The target is thymidylate kinase from Candidatus Azambacteria: MKKRDKFIVFEGGEGSGKTTVARFILQTLENLGLKTLLTHEPGGTKLGTDIRKILLYEESIHPRTELLLFLADRAEHVERTIKPALAEGKIVICDRFDGSTFAYQGGARAVDFDLILVMNAFAKDNLVPDLYILFDVSPEVGLNREGKNVTRFEKEELDLHRRVRRAYLSMARNDDEHWAIVDAEQPLEDVKQKVLEIFKKRKII

The starting design is a 71-residue minibinder: HLPTFDELKASARRQFERNRGRAAGKGDTALVAEFDRHLRELARLEPEDEDELIDLKMKFPHTLAQDMARQ

Predicted complex (target, then binder):
Amino acid sequence: MKKRDKFIVFEGGEGSGKTTVARFILQTLENLGLKTLLTHEPGGTKLGTDIRKILLYEESIHPRTELLLFLADRAEHVERTIKPALAEGKIVICDRFDGSTFAYQGGARAVDFDLILVMNAFAKDNLVPDLYILFDVSPEVGLNREGKNVTRFEKEELDLHRRVRRAYLSMARNDDEHWAIVDAEQPLEDVKQKVLEIFKKRKII
Amino acid sequence: HLPTFDELKASARRQFERNRGRAAGKGDTALVAEFDRHLRELARLEPEDEDELIDLKMKFPHTLAQDMARQ
Repeated sequence: MKKRDKFIVFEGGEGSGKTTVARFILQTLENLGLKTLLTHEPGGTKLGTDIRKILLYEESIHPRTELLLFLADRAEHVERTIKPALAEGKIVICDRFDGSTFAYQGGARAVDFDLILVMNAFAKDNLVPDLYILFDVSPEVGLNREGKNVTRFEKEELDLHRRVRRAYLSMARNDDEHWAIVDAEQPLEDVKQKVLEIFKKRKII
Repeated sequence: HLPTFDELKASARRQFERNRGRAAGKGDTALVAEFDRHLRELARLEPEDEDELIDLKMKFPHTLAQDMARQ
């Protein structure tokens, strides 16, 4: 049987629909008889759930602390959840992974890239995704989908989301062997079909 | 606070210069030339070129990963 990609990451800004599509893909792969795990970052482990709460609900977190907490979550997640699932022969779909760290911390903020590279490599312990899928959406569309009034956003908030989107697009274009881009502004059913087409092309299904 | 354009540009310059210095110390003239191209491109960017600044910043991880792989 043809070898397939086993570790797939879904990336994208807020309101991209990637979580909904991930659940659809999980169901589809299971219906085809494929062993599949859907997971996410932060929070893909018992410990990671506590890290996620700190990251989402603490009122003030220093940027260095924030980065280190994301990386600690990743290290636990890789060791306790992702690698064991891959060793069991499962296809793993991960909702956010290191692409988020590079886009948000590296691209949109001024965090030192050579530090991120070294620390991320340590956290991943040689694990490399076979495929990233970028669910591309404009800040305006994505934030509206999240119930936010984009016309009242301060310039700084919109700049963050715009920078994140640009960083994602740049990563995907710099490595088209491992990144695919999906227009997530399309109707959800069209997005689902595009992802299935990519999975067939990459021989996941 | 979100970094300003000037702060992002300065951060990128420091990263490229630091890693250019490492490449020069190793005698890696091809990598030095690559960082020199990035530095020249960076120097020309103005606040209206923020997308291009982000694109240039995102080239850094790829360039550095190539250097690390050759060690």

The site combines a nonpolar patch, formed by target Phe102, Phe113, Leu117, Ala167 and Met171, with two charged flanks: Asp112 and Asp114 on one side, Arg163 and Arg166 on the other. Binder helix 3 crosses the patch and the arginines, helix 1 faces the aspartates, and the N-terminal loop reaches target Glu156 and Leu160. Every residue numbered above 100 here belongs to the target. All structures and binding changes are computed by a model, not measured. Each round mutates the parent, the best design so far.

Round 1 tries Glu50Leu, which scores far below the parent. In helix 3, Glu50 forms a salt bridge with target Arg163, despite lying near the like charge of Asp159. With leucine, the model cannot place the binder reliably. Losing the bridge probably costs more than relieving the repulsion gains.

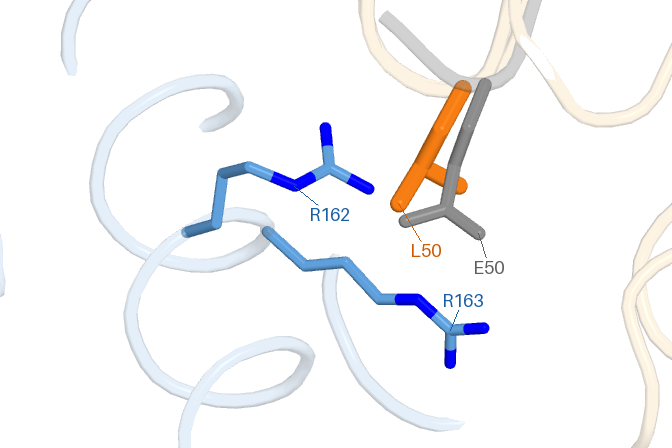
Glu50Leu laid onto the parent's pose, with the old side chain gray, the new one orange, and target Arg162 and Arg163 blue. These views use one predicted model apiece and draw its polar contacts as dashes; a bond that most other predictions lack is treated as absent in the text.

In round 2, Leu2Met is predicted to diminish binding. Leu2, in the N-terminal loop, rests against target Glu156, Asp159, Leu160 and Arg163. Methionine keeps these neighbors but loses a backbone hydrogen bond to Glu156, and new helix 3 contacts with target Leu117 and Val118 do not compensate.

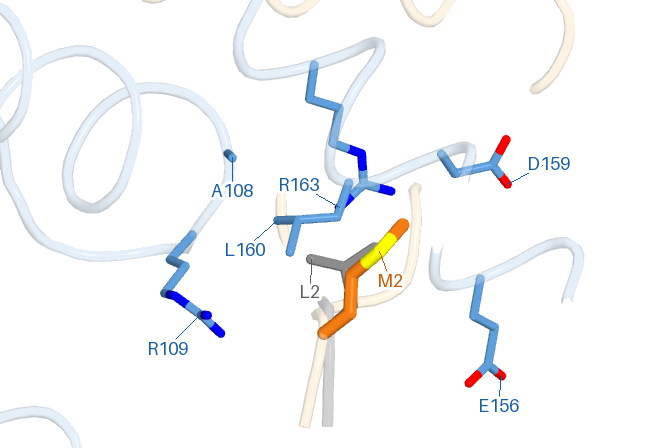
Leu2Met beside target Glu156, Asp159, Leu160 and Arg163.

Leu2Gln, in round 3, scores below the parent. Glutamine retains only target Glu156 and Leu160 and also loses the backbone hydrogen bond, although helix 1 gains some packing. A polar amide seems a poor substitute for leucine's branched hydrocarbon.

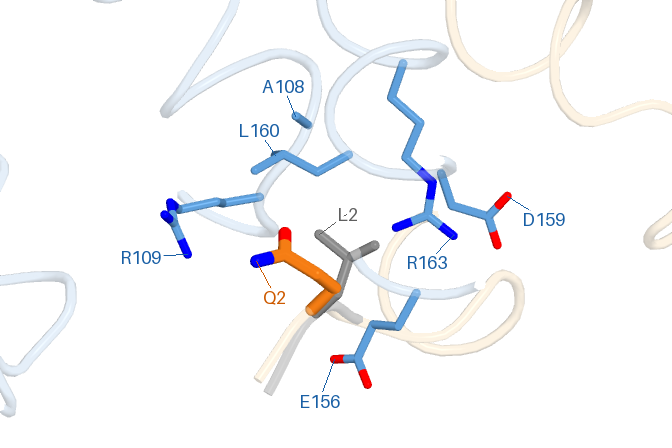
Leu2Gln beside target Glu156, Asp159, Leu160 and Arg163.

Round 4 introduces Met58Asn, which is predicted to diminish binding greatly. Met58 extends from helix 3 among target Phe102, Phe113, Ala167, Ser170 and Met171. The variant has no dependable bound arrangement, plausibly because the short, polar asparagine leaves this largely nonpolar space unfilled.

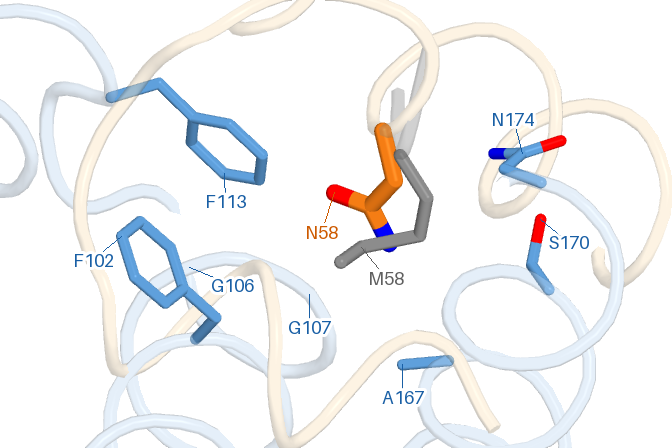
Met58Asn laid onto the parent's pose, near target Phe102, Phe113, Ala167 and Ser170.

With Pro3Leu, round 5 scores below the parent. The binder loop keeps its backbone hydrogen bond to target Arg163, but this position no longer lies against Arg109 and Ala110. Proline's ring may supply a shape that the more flexible leucine cannot hold.

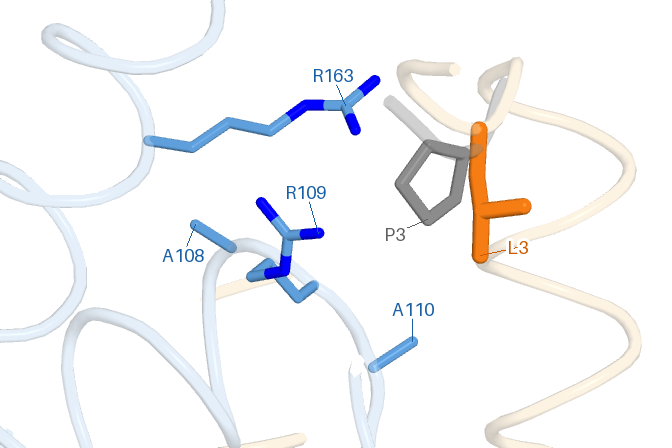
Pro3Leu with target Arg109, Ala110 and Arg163.

Round 6 tests Asp55Gln and scores far below the parent. Asp55, in helix 3, makes a salt bridge to target Arg166 and a hydrogen bond to Ser170. With glutamine, the binder's placement becomes uncertain. An amide can still form hydrogen bonds, so the lost charge or extra length is the likely cause.

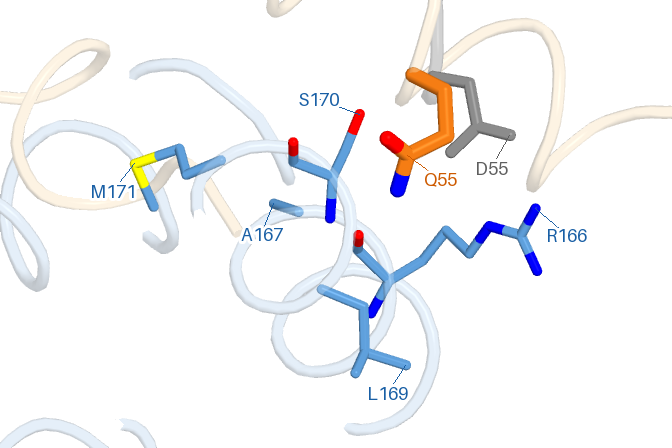
Asp55Gln laid onto the parent's pose, near target Arg166 and Ser170.

In round 7, Leu8Trp is predicted to diminish binding. From helix 1, both side chains touch target Ala110 and Arg163, but in the variant binder Lys57 loses its packing against target Gly107. The bulky indole finds no new partner and may nudge helix 3 out of position.

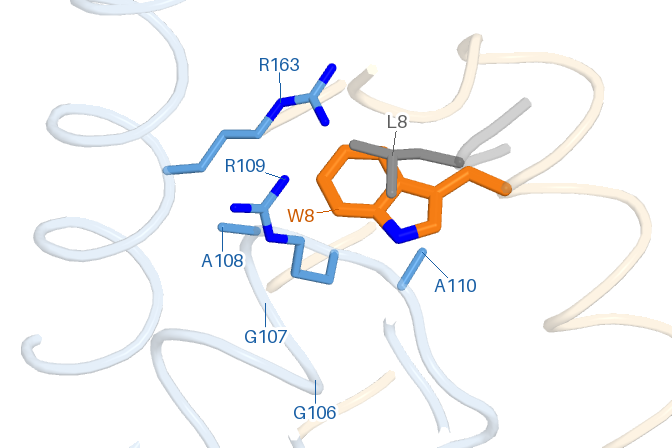
Leu8Trp with target Gly107, Ala110 and Arg163.

Arg22Ala, the mutation of round 8, scores far below the parent. Shortening this helix 1 side chain removes its salt bridge to target Asp114, and binder Gln15 also loses contact with target Asp112. The arginine appears to fasten the helix to the acidic flank.

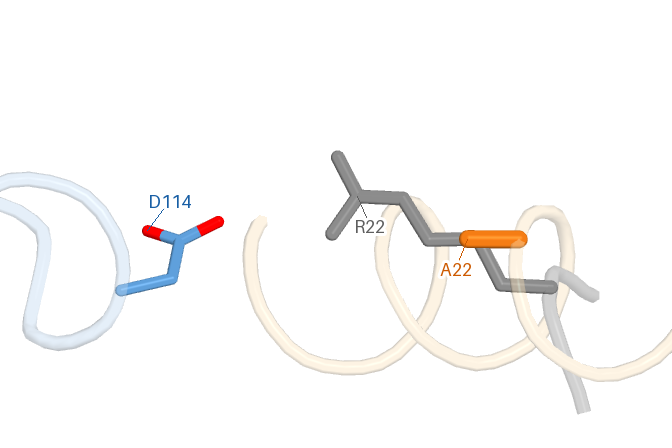
Arg22Ala opposite target Asp114.

Round 9 makes Ser11Gln, which scores about level with the parent and is not kept. In helix 1, serine only grazes target Ala110, whereas glutamine settles against it. An added contact need not bring a predicted gain.

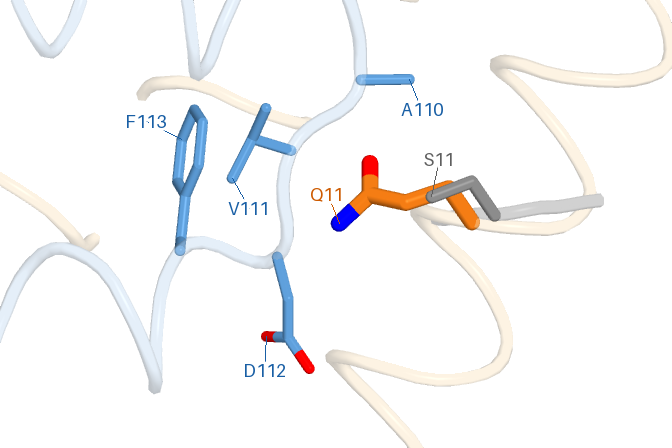
Ser11Gln along target Ala110, Val111, Asp112 and Phe113.

In round 10, Phe5Lys leaves predicted binding about the same, and the parent stays. Phe5, in helix 1, has only a glancing contact with target Arg163. Lysine sits near the like charge of target Lys155, while binder Lys57 loses its contacts with target Gly106 and Gly107. The contacts do not explain why this is tolerated.

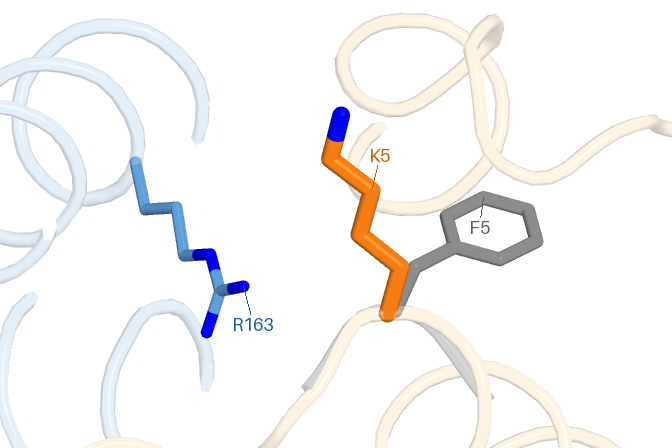
Phe5Lys near target Arg163.

Round 11 tries Arg22Glu, which is predicted to diminish binding sharply. An acid replaces the salt-bridge partner of target Asp114, and no trustworthy complex emerges. Repulsion may contribute, but alanine also fares badly here, so the shared explanation is probably the missing arginine.

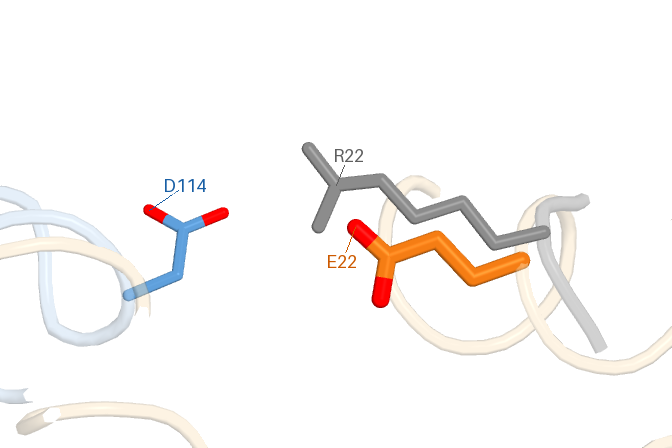
Arg22Glu laid onto the parent's pose, opposite target Asp114.

Glu50Tyr, in round 12, scores far below the parent. Tyrosine cannot reproduce the salt bridge to target Arg163, and the binding mode is left unresolved. Aliphatic and aromatic replacements now give the same result, suggesting that the negative charge matters.

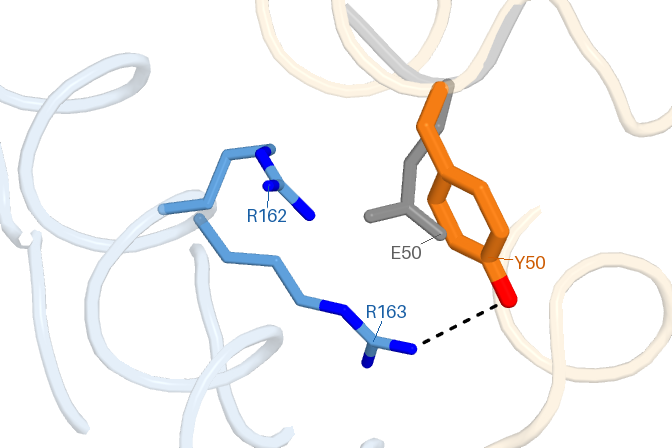
Glu50Tyr beside target Arg162 and Arg163.

Round 13 introduces Ala65Lys, which scores above the parent. Neither residue at this helix 3 position holds a steady contact with the target, so the contacts do not explain the gain. The variant becomes the parent, and subsequent rounds carry Lys65.

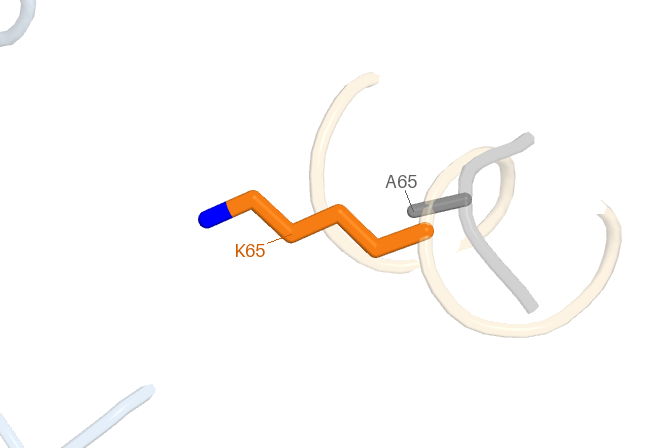
Ala65Lys, with no target residue close enough to draw.

In round 14, Leu8Pro is predicted to diminish binding greatly. Leucine lies against target Ala110 and Arg163, whereas the proline variant cannot be positioned with confidence. Proline lacks the backbone NH that a helix uses for hydrogen bonding, so it may distort helix 1 as well as remove packing.

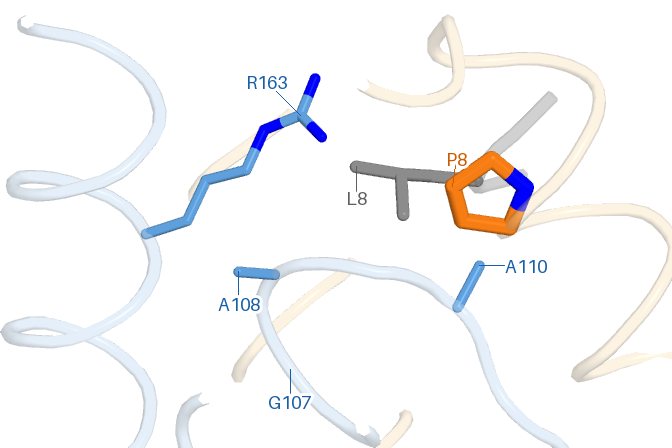
Leu8Pro with target Ala110 and Arg163.

Round 15 applies Leu2Met to the Lys65 parent and scores far below it. Methionine again keeps leucine's neighbors, target Glu156, Asp159, Leu160 and Arg163. Binder Pro3 gains contact with target Ala110, while binder Gln15 loses target Asp112. These small shifts hardly explain so large a drop, but both backgrounds favor leucine.

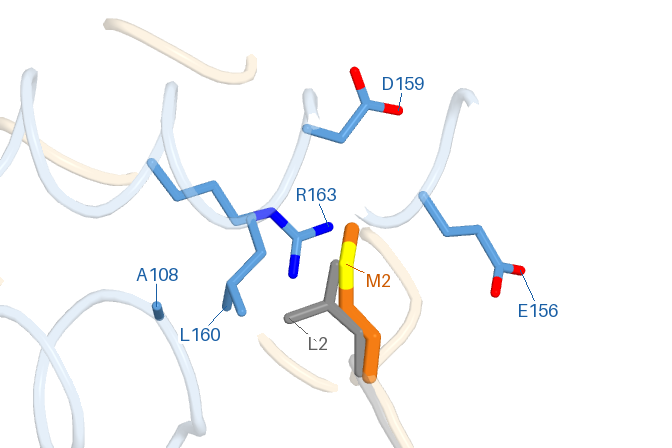
Leu2Met with target Ala108, Glu156, Asp159, Leu160 and Arg163.

Met68Arg, in round 16, scores far below the parent. Met68, late in helix 3, has no persistent target contact, yet arginine leaves the model unsure where the binder sits. No lost contact accounts for this, although a second positive charge one turn from binder Lys65 might be unfavorable.

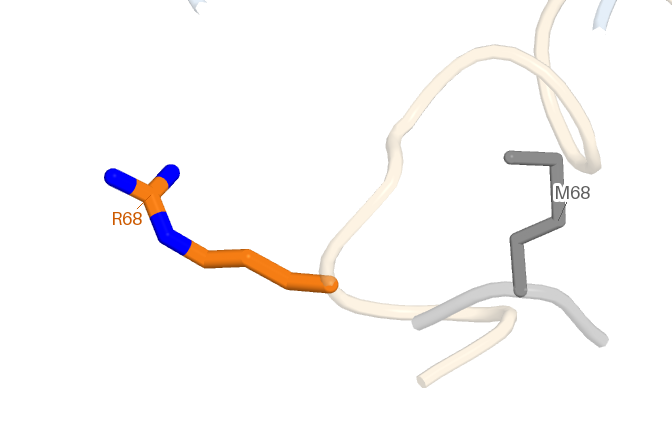
Met68Arg laid onto the parent's pose, with no target residue close enough to draw.

Round 17 tests His1Met, which scores much like the parent and is not retained. Histidine skims target Arg109, and methionine skims both Arg109 and Glu156. The tip of the binder loop seems to contribute little either way.

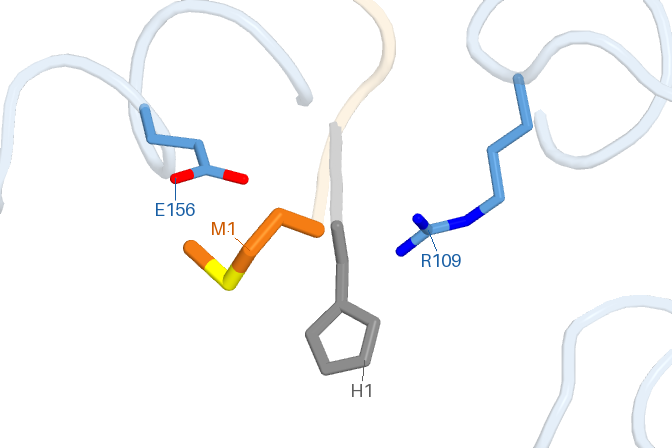
His1Met near target Arg109 and Glu156.

In round 18, Pro61Phe is predicted to boost binding greatly, and it is kept. Pro61 touches target Phe102 and Phe113, while phenylalanine keeps both and also reaches Leu117 and Met171. Further along helix 3, binder Leu64 gains contact with target Phe113, and binder Met68 with target Leu117. The aromatic ring probably covers the nonpolar patch more fully, and removing proline may also regularize the helix. This mutation cannot separate the two effects.

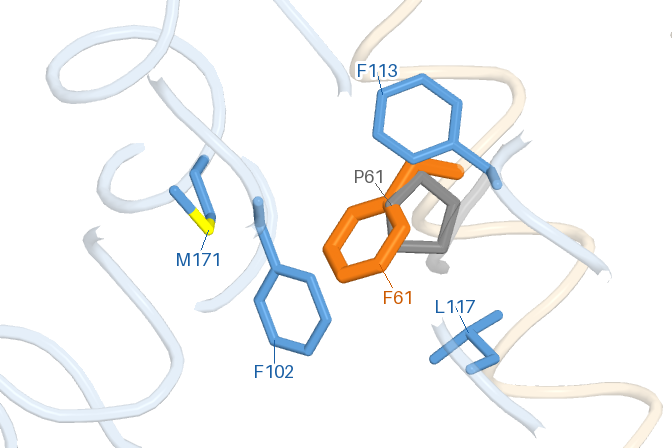
Pro61Phe among target Phe102, Phe113, Leu117 and Met171.

The best design is Ala65Lys+Pro61Phe, which scores far above the start and has a confidently predicted interface: HLPTFDELKASARRQFERNRGRAAGKGDTALVAEFDRHLRELARLEPEDEDELIDLKMKFFHTLKQDMARQ

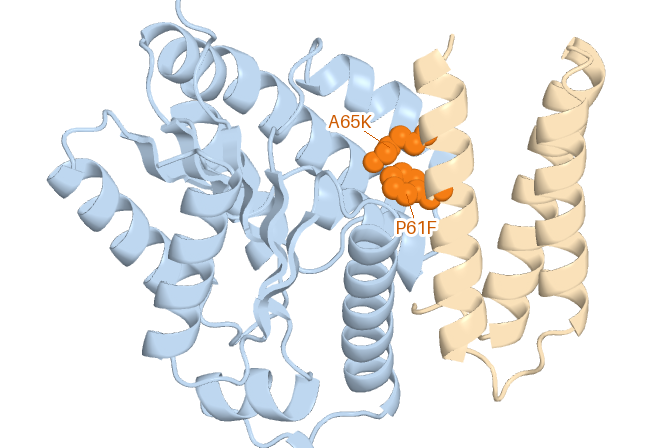
The final complex, with the target pale blue, the binder pale orange, and the Ala65Lys+Pro61Phe side chains as orange spheres.

Against this target, the predictions favor a nonpolar center held between complementary charges. The center wants large hydrophobic side chains, binder Met58 and Phe61, on the patch around target Phe113 and Met171. Lysine is preferred to alanine at binder position 65 and touches target Leu117 in the final complex, though its gain appears before that contact does. On the flanks, binder Glu50 and Asp55 supply acids for target Arg163 and Arg166, and binder Arg22 supplies a positive charge for target Asp114. Near the binder's N-terminus, Leu2, Pro3 and Leu8 outscore every replacement tried.

The predictions argue against removing or reversing those paired charges, placing a small polar residue at 58, putting tryptophan or proline at 8, or introducing arginine at 68. Binder positions 1, 5 and 11 each tolerate the one mutation tested, but without a predicted gain in binding.